# Design review: a minibinder for a Halobacterium salinarum repressor homolog

The target was the homolog to phage PhiH1 repressor protein from Halobacterium salinarum.

Target sequence: MVREHSAWLRALDERLLEHLHEAGESNPMLMAEHPRFEEVGISSGQIRERCLQLADAGLAGMTGKGWFDVTTWGQQYLDVKVDSRHQPRRVL

Starting minibinder: NHLKKEKKKEEIEEIMEEFLEFFKKRLKAEGLSDARVEKLFEQAKQFARIIKDTLAPQLSENEIYDILYNYAKAVLKEVREEKEKQ

The predicted pose of the binder on its target:
Amino acid sequence: MVREHSAWLRALDERLLEHLHEAGESNPMLMAEHPRFEEVGISSGQIRERCLQLADAGLAGMTGKGWFDVTTWGQQYLDVKVDSRHQPRRVL
Amino acid sequence: NHLKKEKKKEEIEEIMEEFLEFFKKRLKAEGLSDARVEKLFEQAKQFARIIKDTLAPQLSENEIYDILYNYAKAVLKEVREEKEKQ
């Protein structure tokens, strides 16, 4: 169901941002072998896709080819636990 | 059409480059000799080329990335197990 799928993606996105904050710059293959992501059974390809979406939304930044870190905006978003589907621009 | 096929090929090439850069970095981080790194890296390049040439038309980008990840995971596991026996 779309609604449940969206909630799962939000939880995954928050988990990704938390990881980047704690571990610093990372890569989807590194994240896939980390216990935080291994326990949820997400594939490295899915992690990569979510990281690209987070970067498109400005919550993560690409620091190199296939490497990501959390942005200042992403950290602020995580601190207030805003739904990642809410655009940074609320007028939209 | 031709534009969509060419764009997918370019995206797969980017995935291959991401994988190879990552894998070489990880092999060097394991403390392997330069010769061992180059041997394992060349094997990874051959594997990636085979996946690109034989499976990429049938698979999504995520699936290709997952196959490369599983390859790297298996190789790194063997490397780490060798170090534990020493």

All structures and effects described here were predicted, and none was measured.

Design 1. The binder mutation Phe22Lys was predicted to be damaging. In the starting design, which served as the first template, Phe22 projected from helix 1 against the target's Asn27, Met29 and Leu30. The mutant could not be placed reliably on the target, so its contacts were unknown. A charged, flexible lysine was probably a poor substitute for an aromatic ring on this largely nonpolar patch.

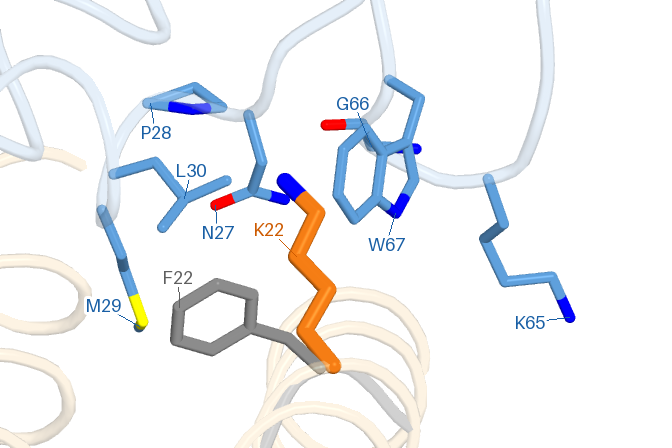
Phe22Lys, laid onto the template's pose near target Asn27, Met29 and Leu30, with the old side chain gray, the new one orange and target residues blue. Dashes in these pictures mark polar contacts in a single prediction; some don't hold up in repeat predictions, and the text doesn't count them.

Design 2. With Phe22Met, predicted binding was weaker than the template's. Methionine kept the position hydrophobic, yet the binding geometry again came out uncertain. Together with the lysine result, this suggested that the surface around target Met29 and Leu30 favored the broad, rigid face of a ring, and that hydrophobicity alone was insufficient.

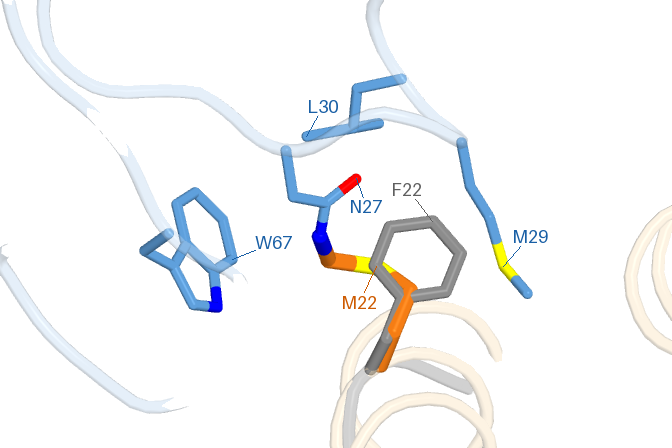
Phe22Met with target Asn27, Met29, Leu30 and Trp67.

Design 3. Glu18Gly, Asp66Asn and Leu68Met together were expected to give a weaker binder. In the template, Glu18 formed a salt bridge with target Arg48 and lay against target Lys65 and Gly66. On binder helix 3, Asp66 hydrogen-bonded to the target's Ser43, Ser44 and Gly45, while Leu68 only grazed target Met29. No dependable model of the complex emerged. Removing two negative charges and putting glycine in a helix were plausible costs, but their shares could not be separated.

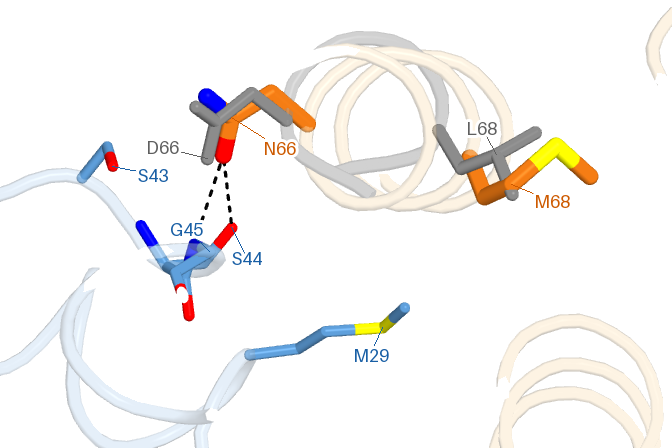
Asp66Asn and Leu68Met with target Met29, Ser43, Ser44 and Gly45.

Design 4. The charge reversal Glu17Lys was predicted to be damaging. Glu17, on helix 1, had formed a salt bridge with target Lys65. The mutant's position on the target was unresolved, but the likely explanation was that an attractive pair had been replaced by two positive charges.

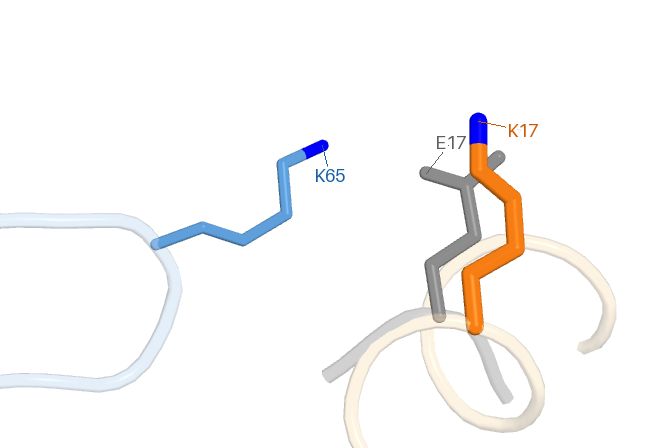
Glu17Lys with target Lys65.

Design 5. Ile15Thr also made predicted binding weaker. Ile15 had rested against target Arg48, whose side chain offers a nonpolar stretch below its charged tip. Threonine is smaller, more polar and less favorable in a helix, any of which might have mattered. Without a trustworthy pose, the cause remained open.

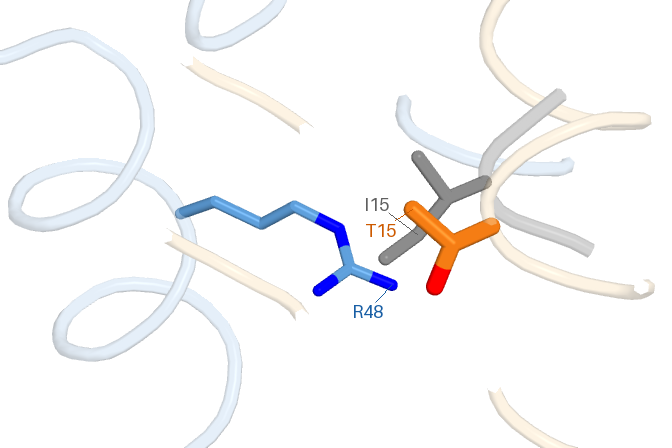
Ile15Thr with target Arg48.

Design 6. Glu14Gln was predicted to be advantageous and became the template. Glu14, on helix 1, had made no lasting contact with the target, and Gln14 only brushed target Arg48 and Lys65. Such marginal contacts did not explain the gain, especially since an acid had been removed near two basic residues.

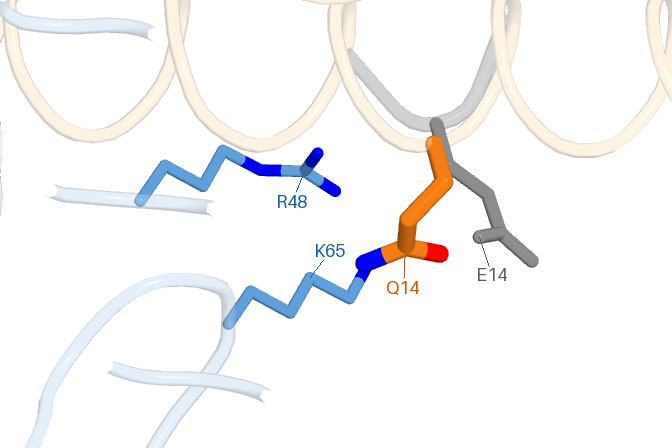
Glu14Gln with target Arg48 and Lys65.

Design 7. The combination of Glu18Gln, Phe22Asn and Tyr69His was expected to be a weaker binder than the new template. It neutralized the partner of target Arg48, put a small polar group where a ring had covered target Met29 and Leu30, and altered a helix 3 residue that had touched target Met29, Ala32 and Ser44. The resulting complex was too uncertain to inspect. The loss agreed with the earlier results at position 22, but could not be assigned to any one mutation.

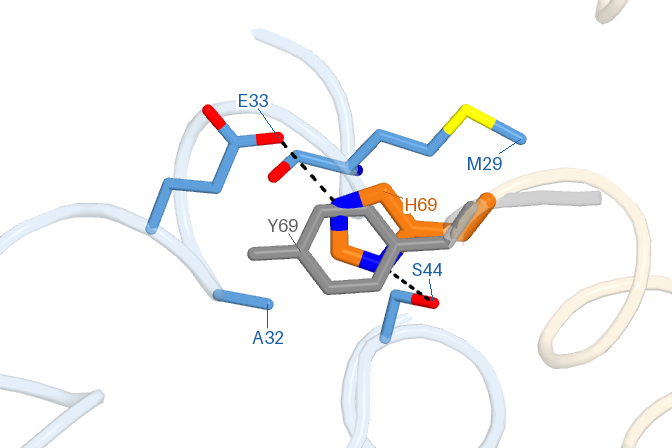
Tyr69His with target Met29, Ala32, Glu33 and Ser44.

Design 8. Lys7Ala was predicted to be tolerated, with binding about unchanged. Neither side chain at this early helix 1 position engaged the target consistently. A salt bridge appeared between binder Glu11 and target Arg48, but it brought no clear benefit, and the mutation was not kept.

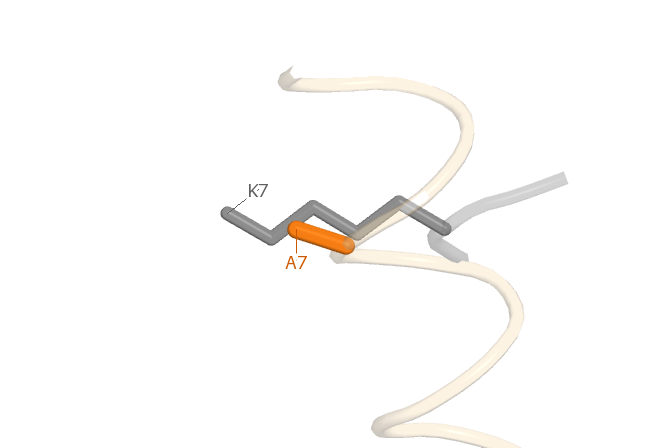
Lys7Ala, with no target residue close enough to be drawn.

Design 9. Predicted binding was stronger with Tyr69Ala, which entered the template. Tyrosine had reached the target's Met29, Ala32 and Ser44, whereas alanine touched only Met29. Binder Arg26 also lost its salt bridge with target Glu33, and binder Asp66 lost one hydrogen bond to target Ser44 while keeping those to the backbone. The improvement thus came with fewer contacts. The bulky ring may have crowded the site, or alanine may have stabilized helix 3.

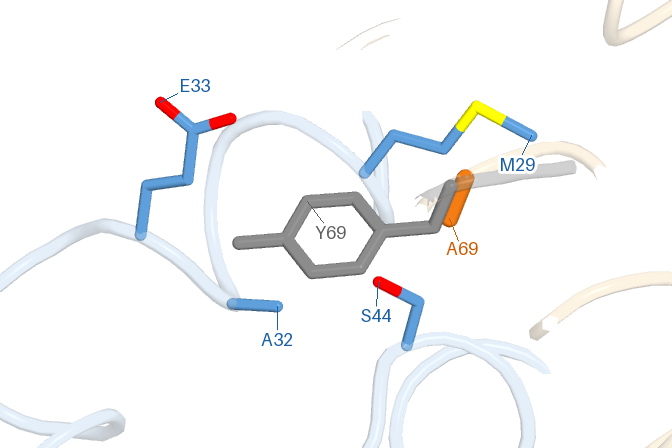
Tyr69Ala with target Met29, Ala32, Glu33 and Ser44.

Design 10. Glu10Ala left predicted binding essentially the same. This helix 1 position had no regular partner on the target before or after the mutation, consistent with a site outside the interface. The template retained Glu10.

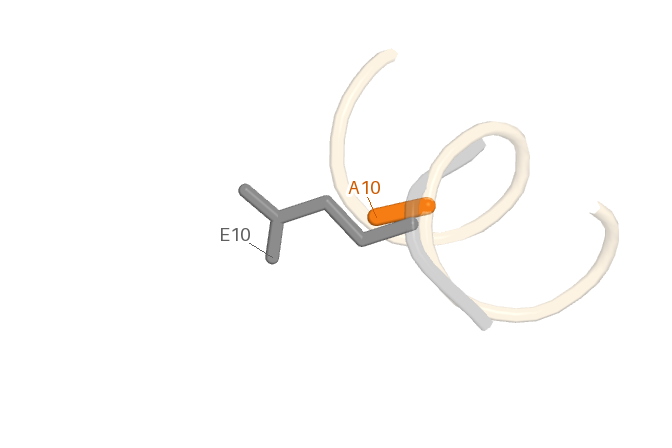
Glu10Ala, with no target residue near enough to appear.

Design 11. Phe19Met was predicted to be severely damaging. Like the phenylalanine, Met19 contacted target Met29 from helix 1, and binder Asp66 even regained its hydrogen bond to target Ser44. However, binder Ile15 lost contact with target Arg48. The ring probably did more than touch Met29, perhaps also holding helix 1 in the position that its neighbors needed.

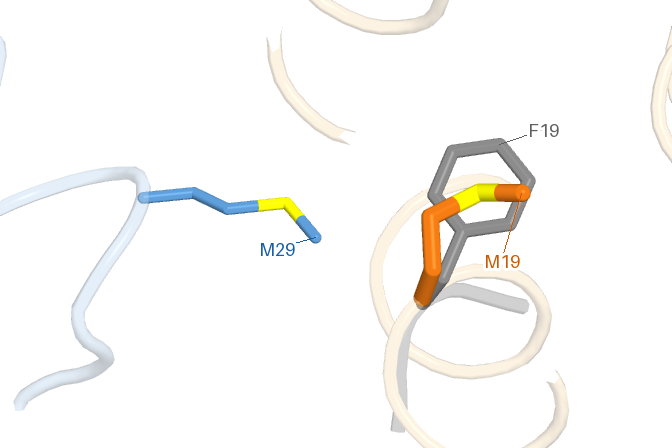
Phe19Met with target Met29.

Design 12. Lys25Trp was expected to be a stronger binder and was carried forward. Lys25, on helix 1, had lain against target Trp67. Tryptophan kept that contact and added target Leu30, which binder Phe22 also touched. In addition, binder Glu21 now met target Lys65 and formed a salt bridge with it. The large indole plausibly extended the hydrophobic interface, although the new charge pair may have contributed.

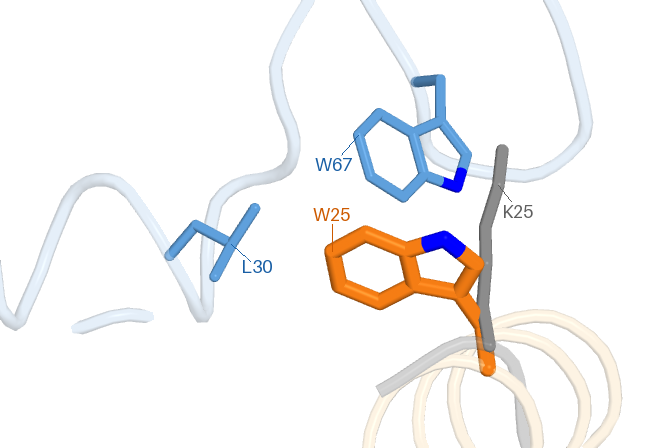
Lys25Trp with target Leu30 and Trp67.

Design 13. With Phe19Ala, predicted binding was much weaker. Alanine scarcely reached target Met29, and a new contact between binder Phe22 and target Trp67 did not compensate. As with methionine at position 19, binder Ile15 came away from target Arg48. The same loss with two different replacements supported a role for the Phe19 ring in seating helix 1.

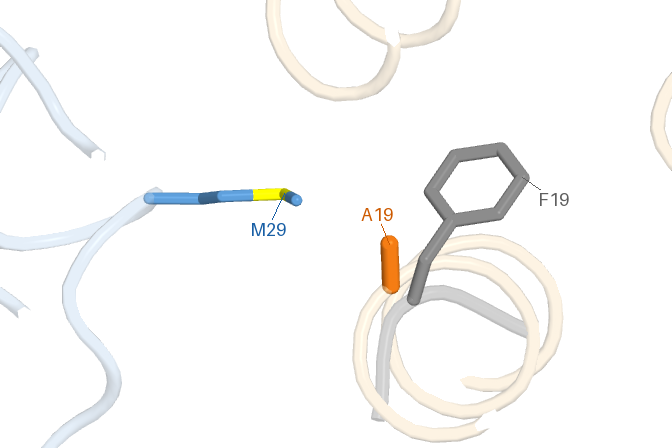
Phe19Ala with target Met29.

Design 14. Asp66Asn, this time alone, was predicted to be damaging. Asp66 had hydrogen-bonded to target Ser43 and to the backbone of target Ser44 and Gly45, at the start of a helix. Asparagine kept the bonds to Ser43 and Gly45 but lost the one to Ser44. The first turn of a helix exposes backbone NH groups and a partial positive charge, which probably favored a carboxylate over a neutral amide.

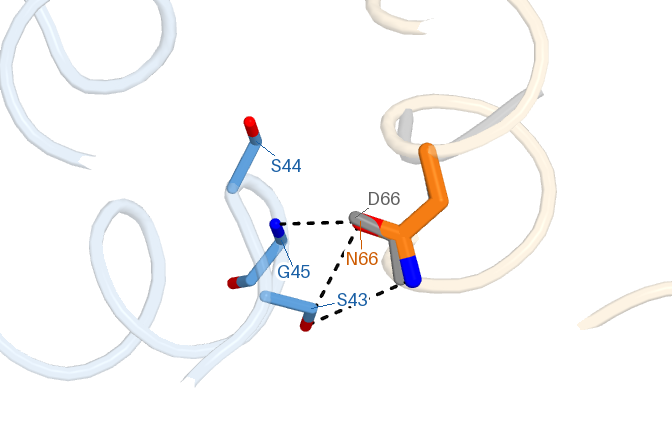
Asp66Asn with target Ser43, Ser44 and Gly45.

Design 15. Asn1Ser, Arg36Glu and Asn62Leu were jointly predicted to be advantageous, and all three entered the template. Position 1, at the binder's N-terminus, and position 36, on helix 2, made no sustained target contact in either form. On helix 3, Asn62 had touched target Gly45 and hydrogen-bonded to target Glu49. Leucine gave up that bond and lay across the target's Gly45, Gln46 and Glu49. Broader packing was a plausible source of the gain, but Asn62Leu was never tested alone.

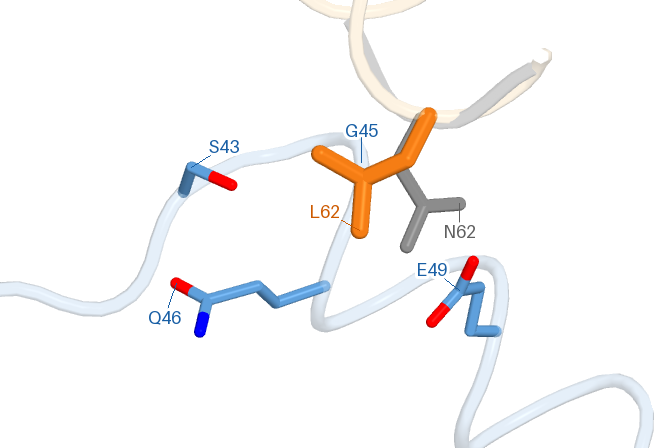
Asn62Leu with target Ser43, Gly45, Gln46 and Glu49.

Design 16. Glu21Trp was predicted to be tolerated, with no clear gain or loss. Glu21, on helix 1, had both touched target Lys65 and formed a salt bridge with it, while tryptophan kept only the nonpolar contact. Either the bridge contributed little or the ring made up for it. The template kept Glu21.

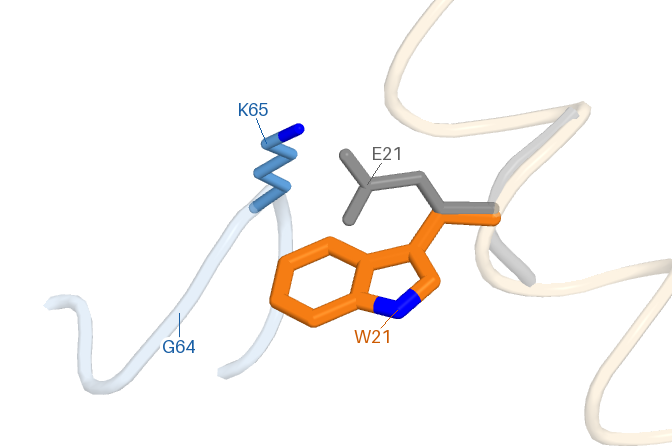
Glu21Trp with target Gly64 and Lys65.

The best overall was design 15, carrying Asn1Ser, Glu14Gln, Lys25Trp, Arg36Glu, Asn62Leu and Tyr69Ala. Its interface was modelled with confidence, and its predicted binding was far stronger than that of the starting design.

Final sequence: SHLKKEKKKEEIEQIMEEFLEFFKWRLKAEGLSDAEVEKLFEQAKQFARIIKDTLAPQLSELEIYDILANYAKAVLKEVREEKEKQ

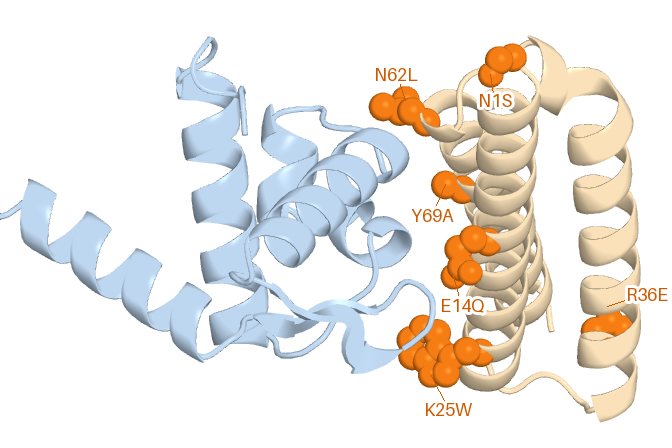
The whole final complex, with the target pale blue, the binder pale orange and side chains that differ from the start as orange spheres.

The predictions favored a binder that covered the target's Met29, Leu30 and Trp67 with aromatic side chains from helix 1: Phe19, Phe22 and Trp25. Beside these, they favored Ile15 against target Arg48 and Glu17 opposite target Lys65. Binder Glu18 also paired with target Arg48, although it was only mutated in combination.

On helix 3, the predictions favored an aspartate at 66 for the target's Ser43 to Gly45 segment, a small residue at 69 and, less certainly, leucine at 62. Binder Tyr65 contacted the target's Pro28, Met29, Ser44, Gly45 and Arg48 but was never varied. The changes to avoid, by these predictions, were loss of the ring at 19 above all, then loss of the ring at 22, threonine at 15, a positive charge at 17 and a neutral amide at 66.